Scientist: We're looking at a computational design against HK97 gp10 family phage protein from Cohnella, possibly one domain of it. Target sequence: MKLEQHELTRTVKGKIMEAERKFGKLCDELLLKYGPIAAEKQLDVEIALHRTGHDSFTPYYRSGITMDVSRKGGKSDTHRVVIWECQREFLGIPTKRNLPGSKVIGEYMDEPYEQVAQELIKRLESYLKD
The starting design is a 78-residue minibinder: MTEREKEYEFLRRVERRRRRKLKRLMRAGPGDERTRREFLRLKRNFLHALRLLVRKFGFEPDGFEREVIAYAEEQYGE

Predicted structure:
């Protein structure tokens, strides 16, 4: 769901922060539930919420879930779910500079919490098959 | 072994393994971009396990976490 600059309100920031909190808690719960099981099968599982700063409306802020699964001595398989991403645009083109006439826009994830939770669980269980 | 004990042992294993790797990288000094990415990944995983140990089990950090954070900032700009 794309949000224009005038839609970047205090209420929306609160919604983003609450979603980040809920997904962070989900990551902790899944790590504690599946991590020990994975370790018994020689799998290294990392599931965490990542944020690139403290202000959701700062250009280039990103928050999301990263799940990394690797076997000892093997390559890592990485899955990412973006929750919120903010960027600056000038004439529809991403820019890092605060140019006159540029604006901040954001994109909020479309998926509901339960769908993401189920997808993460399915991925974890597929790695633990056998 | 109880579920809670399995969680504690898992988190302690992660914390110890990451700690050893972080110490080795810090002693070797900053390196190329590959070394930088590895260090920052290990730092995040170490701090995540430590945070859960503190919050869920009352674990007492020994201050190494501050050394890791300071090193990342000084050598890699975080």
């Amino acid at each position: 769901m794309k949000l224009e600059q005038h839609e970047l309100t205090r209420t929306v920031k609160g919604k983003i922060m609450e979603a980040e909190r809920k997904f962070g808690k989900l990551c902790d719960e899944l790590l504690l539930k599946y991590g020990p099981i994975a370790a018994e099968k020689q799998l290294d599982v990392e599931i965490a919420l990542h944020r690139t700063g403290h202000d959701s409306f700062t250009p280039y802020y990103r928050s999301g879930i990263t799940m990394d699964v690797s076997r000892k001595g093997g390559k890592s398989d990485t899955h990412r779910v973006v929750i919120w991403e903010c960027q600056r645009e000038f004439l529809g083109i991403p820019t890092k500079r605060n140019l006159p006439g540029s604006k901040v826009i954001g994109e909020y994830m479309d998926e509901p919490y339960e769908q993401v939770a189920q997808e993460l669980i399915k991925r974890l269980e597929s790695y633990l098959k056998d | 072994m109880t579920e809670r004990e399995k969680e504690y042992e898992f988190l302690r294993r992660v914390e110890r393994r990451r700690r050893r790797k972080l110490k080795r990288l810090m002693r070797a000094g900053p390196g190329d971009e590959r070394t930088r990415r590895e260090f920052l990944r290990l730092k995040r995983n170490f701090l995540h396990a430590l945070r859960l140990l503190v919050r869920k089990f009352g674990f007492e950090p020994d201050g190494f976490e501050r050394e890791v954070i300071a090193y990342a900032e000084e050598q890699y700009g975080e």
How does it sit?

Colleague: Two binder helices lie against a target surface made of helical residues D28 to A39 and strand residues D44 to H50. On helix 1, the binder's E7 and L11 pack on the target's L32, F10 packs on L31, G35 and P36, and R17 and R18 form salt bridges with D44. On helix 2, R44 packs on the target's H50, N45 on E46, and L52 on D28. H48 hydrogen-bonds to D28 and packs on A48, while R51 and R55 pair with D28. All of this, structures and binding outcomes alike, is computed rather than measured, and any of it may be wrong.

Scientist: Take E7Q first. In the starting design E7 rests on the target's L32. True or false: this substitution strengthens binding to the target.

Colleague: True, as predicted; binding improves, and E7Q becomes the current lead. Q7 still packs on L32. A likely reason is that a neutral side chain suits a leucine better than a charged one does.

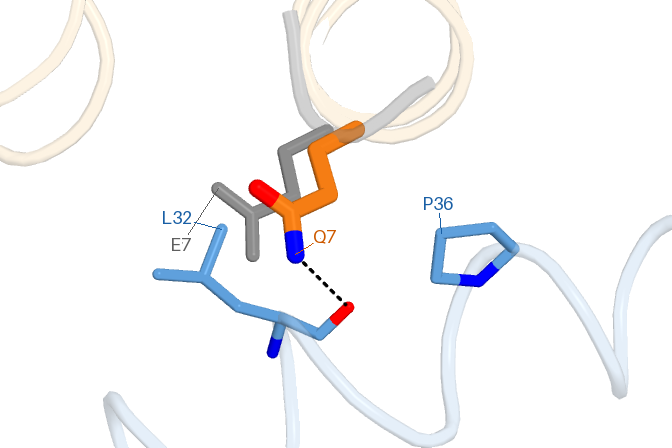
Close-up of E7Q, with the old side chain in gray, the new one in orange and target residues L32 and P36 in blue. Only one of the repeated predictions is pictured each time, with dashes for its possible hydrogen bonds; the text counts only contacts that most of the models share.

Scientist: Next, R18L/E78Q. R18 on helix 1 makes salt bridges with the target's D44 and E46; E78, at the chain's end, has no steady target contact. Would you call that variant a gain or a loss for binding?

Colleague: Seemingly a loss, by the predictions, so the current lead stays. L18 only grazes E46, and Q78 still touches nothing steadily. H48 picks up packing on the target's C27 and D28, and L52 on L32, without making up the difference. Leucine can't pair with acids, which probably matters, though the two substitutions weren't separated.

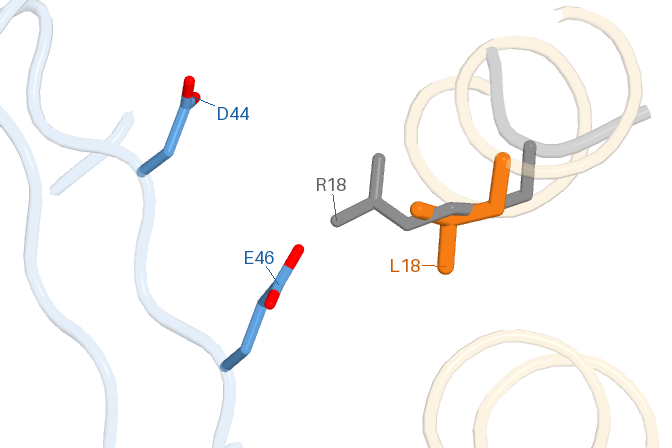
Close-up of R18L beside target residues D44 and E46.

Scientist: How does L11I alter the way the binder recognises the target? L11 packs on the target's L32.

Colleague: Recognition is predicted to worsen, by a large margin, and the lead is unchanged. Yet I11 packs on both L31 and L32, so the contacts don't explain the drop. Isoleucine is equally greasy but differently branched, so shape may be the issue.

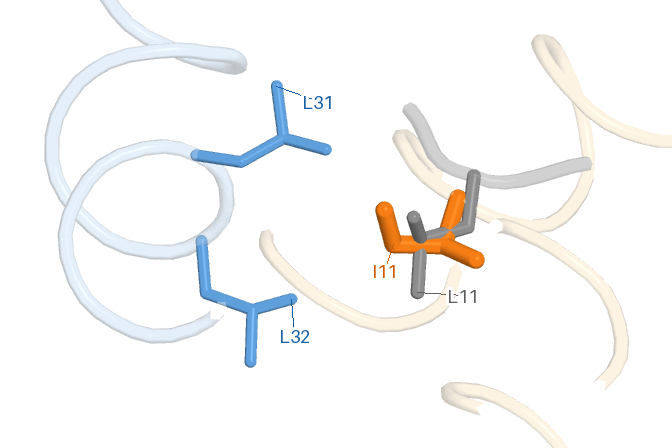
Close-up of L11I beside target residues L31 and L32.

Scientist: R44N, on helix 2, where R44 packs on the target's H50. Up, down, or flat?

Colleague: Flat, in the predictions, and the substitution isn't carried forward. N44 is shorter and has no steady contact with the target. The packing on H50 apparently contributes little.

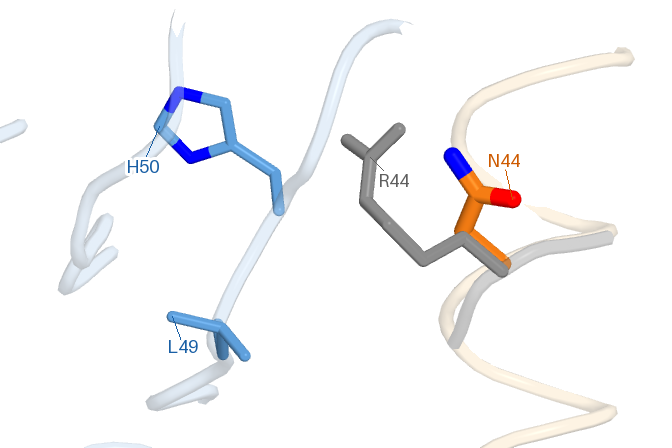
Close-up of R44N beside target residues L49 and H50.

Scientist: Weaker or stronger: the binder with F10M? F10 packs on the target's L31, G35, P36 and A39.

Colleague: Much weaker, as modelled, so F10 stays. The prediction no longer places the binder with any confidence, which leaves no reliable contacts for M10. Methionine is greasy too, so losing the flat aromatic ring is the likelier problem.

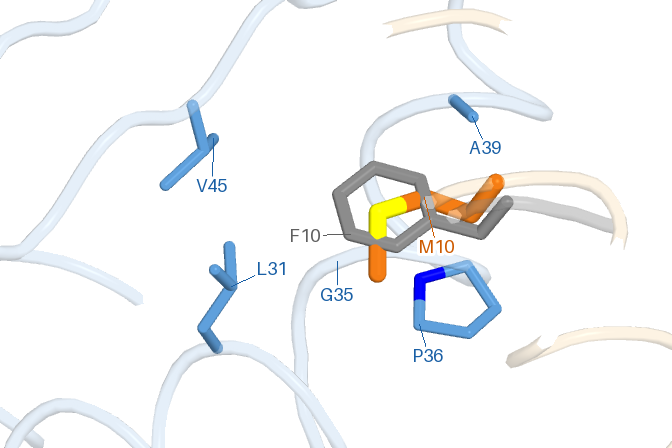
Close-up of F10M beside target residues L31, G35, P36, A39 and V45.

Scientist: Now R18K/K56R. R18 pairs with the target's D44 and E46, and K56, on helix 2, just brushes L32. True or false: the pair strengthens binding.

Colleague: True, as predicted; binding improves, and both substitutions join E7Q in the current lead. K18 keeps a salt bridge with E46, and R56 now packs on L32. Holding a positive charge at 18 while adding reach at 56 fits the result, but nothing shows which one matters.

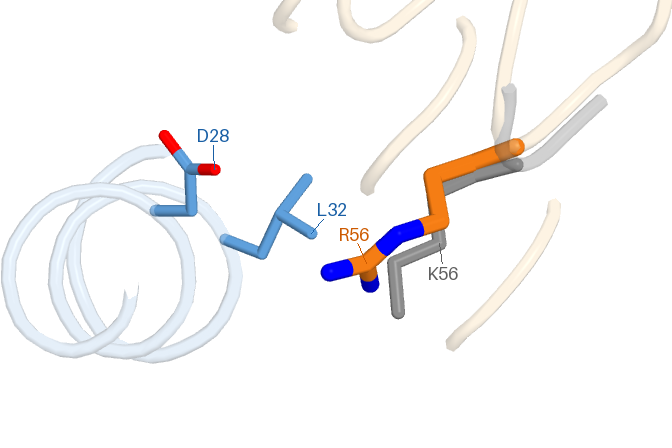
Close-up of K56R beside target residues D28 and L32.

Scientist: What about reversing the first substitution, Q7E? In the current lead, Q7's side chain hydrogen-bonds to the backbone of the target's L32 and packs on that residue. Gain or loss?

Colleague: Seemingly a heavy loss, on the predictions, and Q7 stays. E7 still packs on L32, but the hydrogen bond is gone. That agrees with E7Q: a neutral amide seems to suit this spot better than a negative charge.

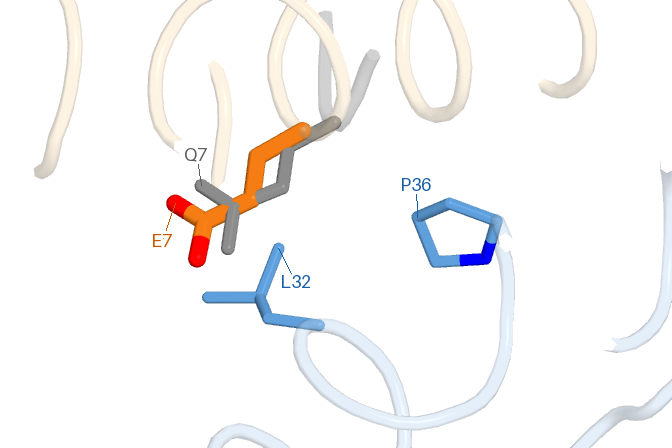
Close-up of Q7E beside target residues L32 and P36.

Scientist: How does F10Y/N45H alter recognition? F10 packs on the target's L31, G35, P36 and A39, while N45 hydrogen-bonds to E46 and packs on it.

Colleague: Recognition is predicted to be essentially unchanged, and the lead stands. Y10 keeps all four of F10's contacts, and H45 still packs on E46 without the hydrogen bond. Around them, K18 swaps its salt bridge from E46 to D44, H48 gains a hydrogen bond and packing with E46, R41 loses its salt bridge with E46, and R44 loses a hydrogen bond to H50. Tyrosine keeps the aromatic ring, which may be why position 10 tolerates it.

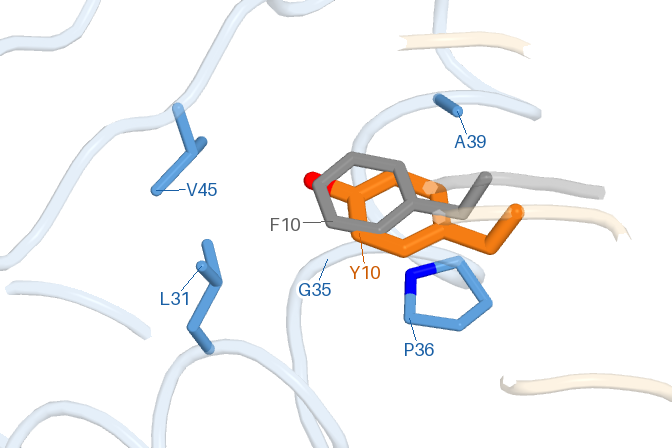
Close-up of F10Y beside target residues L31, G35, P36, A39 and V45.

Scientist: Q7Y/F10M, then. Q7 holds the target's L32 by its backbone and packs on it; F10 covers L31, G35, P36 and A39. Up, down, or flat?

Colleague: Down, and far down, as computed; neither substitution is kept. Neither new side chain has a trustworthy position. F10M alone does the same, so the result says little about Y7.

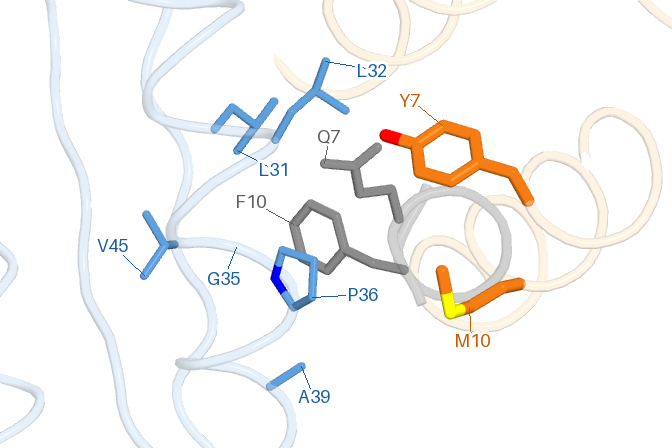
Close-up of F10M and Q7Y, laid onto the earlier design's pose, with target residues L31, L32, G35, P36, A39 and V45.

Scientist: Weaker or stronger: F10Y/H48T? F10's contacts are as before, and H48 hydrogen-bonds to the target's D28 and packs on A48.

Colleague: Neither, in the predictions, so the lead is unchanged. Y10 again keeps F10's contacts. T48 is smaller and only skims D28, L31 and A48, while R44 takes up packing on A48. That replacement may cover part of what H48 gave.

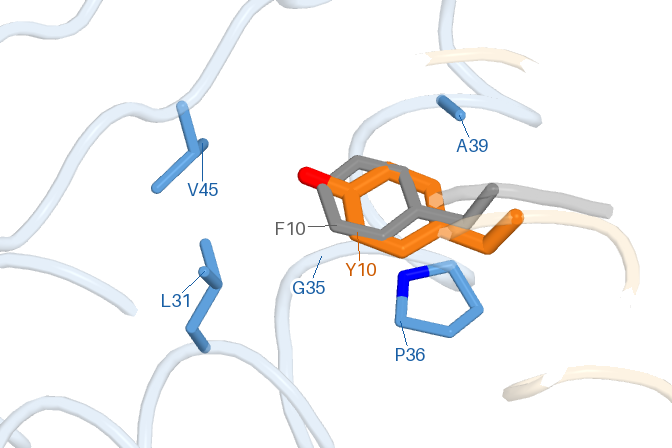
Close-up of F10Y beside target residues L31, G35, P36, A39 and V45.

Scientist: True or false: Q7E/N45D strengthens binding. Q7 bonds to the backbone of the target's L32 and packs there; N45 bonds to E46 and packs on it.

Colleague: False; binding is predicted to get much weaker, and the lead stays. The binder settles in a different place, with E7 on the target's R97 and L99 and D45 on L91. Q7E is costly alone, and D45 would also set a negative charge near E46, so repulsion may contribute.

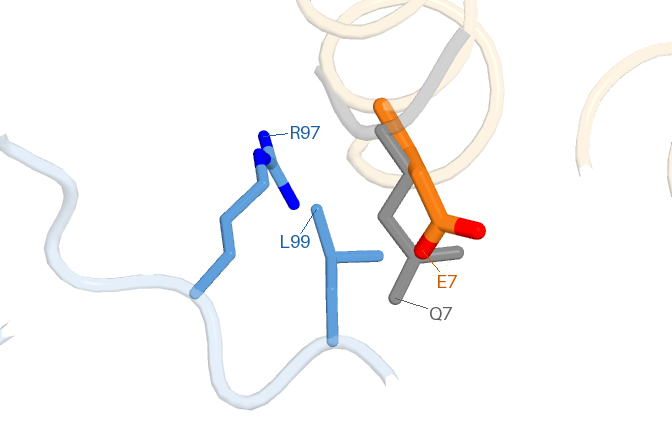
Close-up of Q7E, with the old binder laid onto the new pose, beside target residues R97 and L99.

Scientist: K6I/R17Y removes two positive charges from helix 1. K6 pairs with the target's E40 and R17 with D44. A gain or a loss, in your view?

Colleague: Seemingly a loss, as modelled, and neither is adopted. The binder shifts; I6 packs on P36, and Y17 finds no steady contact. Losing two salt bridges with acidic residues probably costs more than one greasy contact returns, though the shares can't be split.

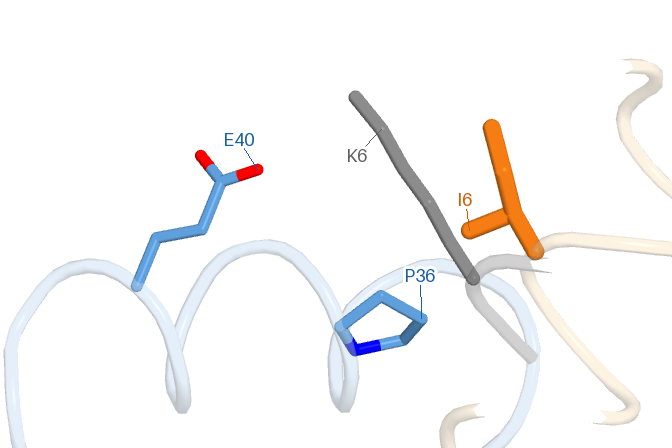
Close-up of K6I beside target residues P36 and E40.

Scientist: How does F10M/R13P alter recognition? F10 packs on L31, G35, P36 and A39 of the target, and R13 just skims A39.

Colleague: Recognition is predicted to worsen greatly, and the lead holds. The binder has no dependable placement. F10M is already that damaging alone, and proline tends to break a helix, so P13 may add harm of its own.

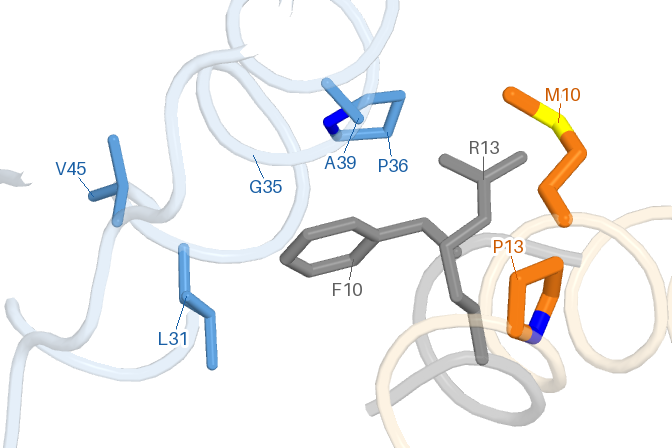
Close-up of F10M and R13P, laid onto the earlier design's pose, with target residues L31, G35, P36, A39 and V45.

Scientist: L11F/L52Y puts in two larger aromatics. L11 packs on the target's L32, L52 on D28. Up, down, or flat?

Colleague: Sharply down, by prediction, so both leucines stay. The placement is too uncertain to read contacts from. Excess bulk is a fair guess, but which side chain is to blame remains open.

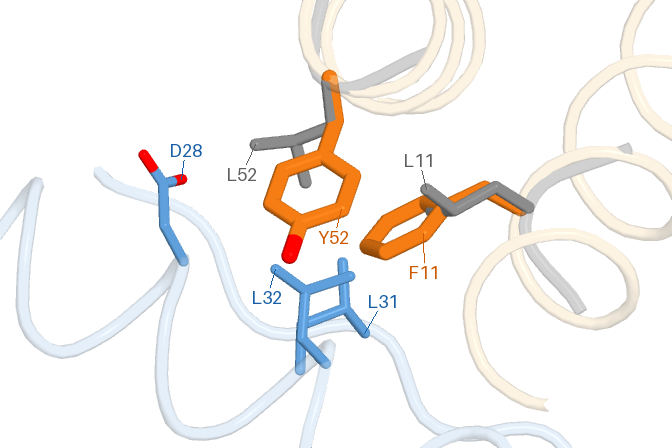
Close-up of L11F and L52Y, laid onto the earlier design's pose, with target residues D28, L31 and L32.

Scientist: Weaker or stronger: Q7A/R51Q? Q7 bonds to the backbone of the target's L32 and packs on it, and R51 forms a salt bridge with D28.

Colleague: Much weaker, as predicted, and the lead is unchanged. Again there is no reliable placement. Alanine is too short to replace the amide, and glutamine has no charge to offer D28; either loss, or both, could be responsible.

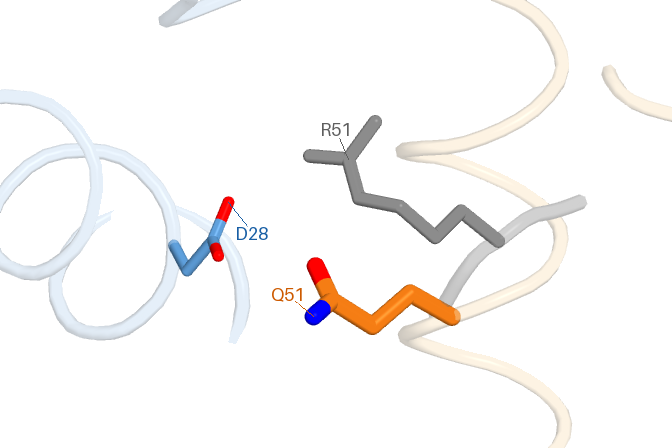
Close-up of R51Q beside target residue D28.

Scientist: True or false: F10W/A49I strengthens binding. F10 packs on the target's L31, G35, P36 and A39, and A49, on helix 2, has no steady contact.

Colleague: True, as predicted; binding improves, and both substitutions enter the current lead. W10 packs on L31, G35 and P36, and its side chain hydrogen-bonds to the backbone of G35. I49 lightly touches L31. R44's contacts with H50 and N45's hydrogen bond to E46 disappear. A larger aromatic that can also hydrogen-bond is a plausible source of the gain, though I49 may share in it.

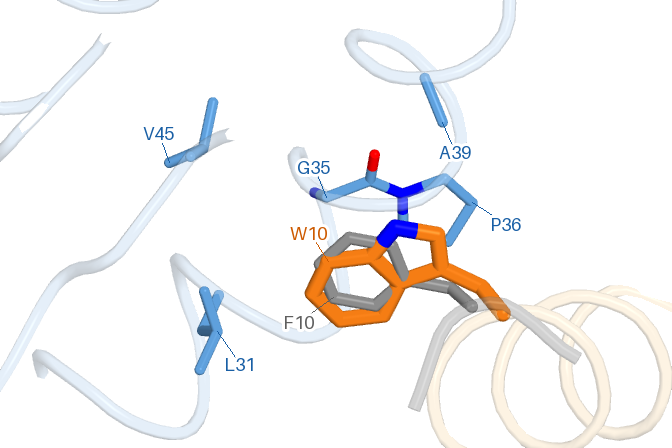
Close-up of F10W beside target residues L31, G35, P36, A39 and V45.

Scientist: Q7Y alone, now. Q7 bonds to the backbone of the target's L32 and packs on that residue. Gain or loss?

Colleague: Seemingly a large loss, in the predictions, so Q7 remains. Y7 keeps both contacts and adds packing on P36, but L11 and R56 lose theirs with L32. The bulkier ring probably crowds its neighbours.

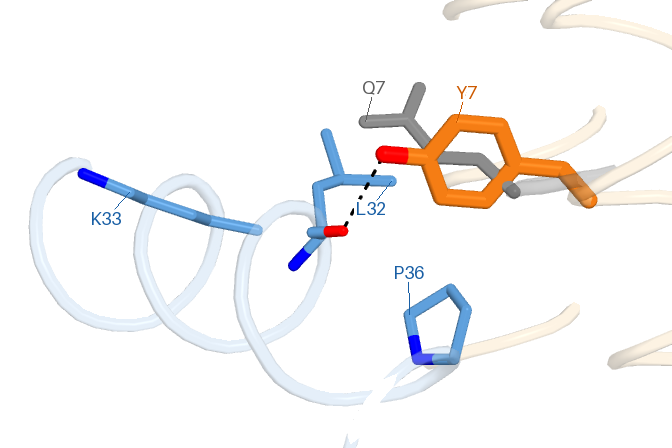
Close-up of Q7Y beside target residues L32, K33 and P36.

Scientist: How does W10L/H48Y alter recognition? W10 packs on the target's L31, G35 and P36 and bonds to the backbone of G35; H48 bonds to D28 and packs on A48.

Colleague: Recognition is predicted to worsen badly, and W10 and H48 stay. No placement can be trusted. Leucine has neither the ring nor the hydrogen-bonding group of tryptophan, a likely factor, but Y48 is untested alone.

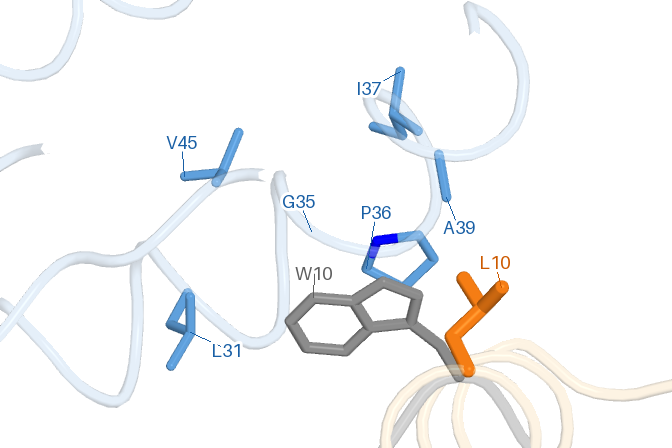
Close-up of W10L, laid onto the earlier design's pose, with target residues L31, G35, P36, I37, A39 and V45.

Scientist: R41L/L52V: R41 makes a salt bridge with the target's E46, and L52 packs on D28. Up, down, or flat?

Colleague: Far down, as computed, and neither is kept. L41 has no steady contact, and V52 packs on L32 instead of D28. R44 regains its hydrogen bond and packing with H50, and F57 packs on L32, but that doesn't compensate. Losing the charge at 41 is a plausible cause, with the smaller V52 a possible partner.

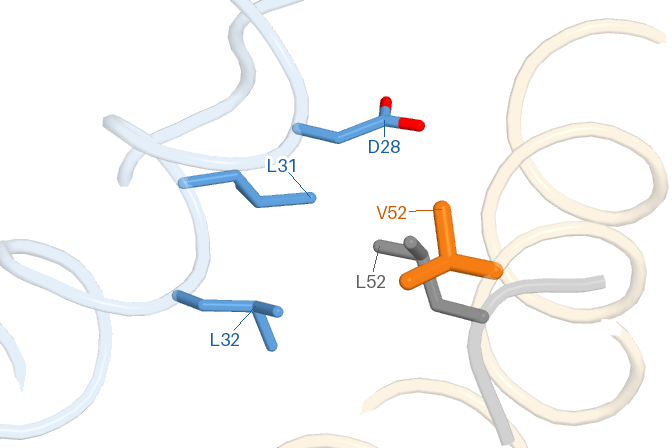
Close-up of L52V beside target residues D28, L31 and L32.

Scientist: So which design leads overall?

Colleague: The one carrying E7Q, F10W, R18K, A49I and K56R, predicted to bind far better than the start: MTEREKQYEWLRRVERRKRRKLKRLMRAGPGDERTRREFLRLKRNFLHILRLLVRRFGFEPDGFEREVIAYAEEQYGE

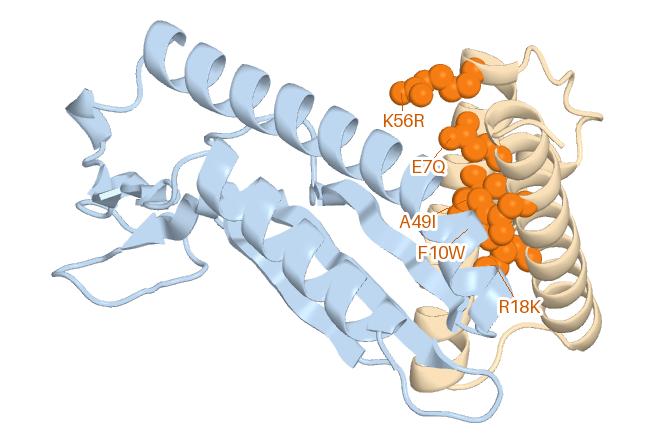
The whole final complex, with the target in pale blue, the binder in pale orange and the side chains that differ from the start as orange spheres.

Scientist: What does this target want from a binder, then?

Colleague: The predictions favor a fitted, greasy centre on helix 1 with positive charge around it. Position 10 needs an aromatic over the target's L31, G35 and P36: tyrosine looks about as good as phenylalanine, tryptophan comes with a gain, and methionine fails alone. Position 7 wants glutamine, neutral and modest in size, against L32; glutamate and tyrosine both do badly there. Position 11 wants leucine, since even isoleucine is costly.

Scientist: And the charges?

Colleague: The target's D28, E40, D44 and E46 favor lysine or arginine opposite them. Positions 6, 17, 18, 41 and 51 play that part, though each loss of charge came alongside another substitution, so their separate worth is unsettled. At 56, arginine reaching L32 looks useful, with the same doubt. Leucine at 52 is the safer choice, also on paired evidence.

Scientist: Where is there freedom, and what should be avoided?

Colleague: Position 44 looks tolerant, and 45 and 48 may accept some changes: N45H and H48T each came out level beside F10Y. Avoid adding negative charge near L32 or E46, trading the aromatic at 10 for a flexible or smaller greasy chain, and crowding L32 with extra bulk. And keep in mind that a surviving contact is no guarantee: I11 and Y7 both still touch L32, yet both are predicted to bind much worse.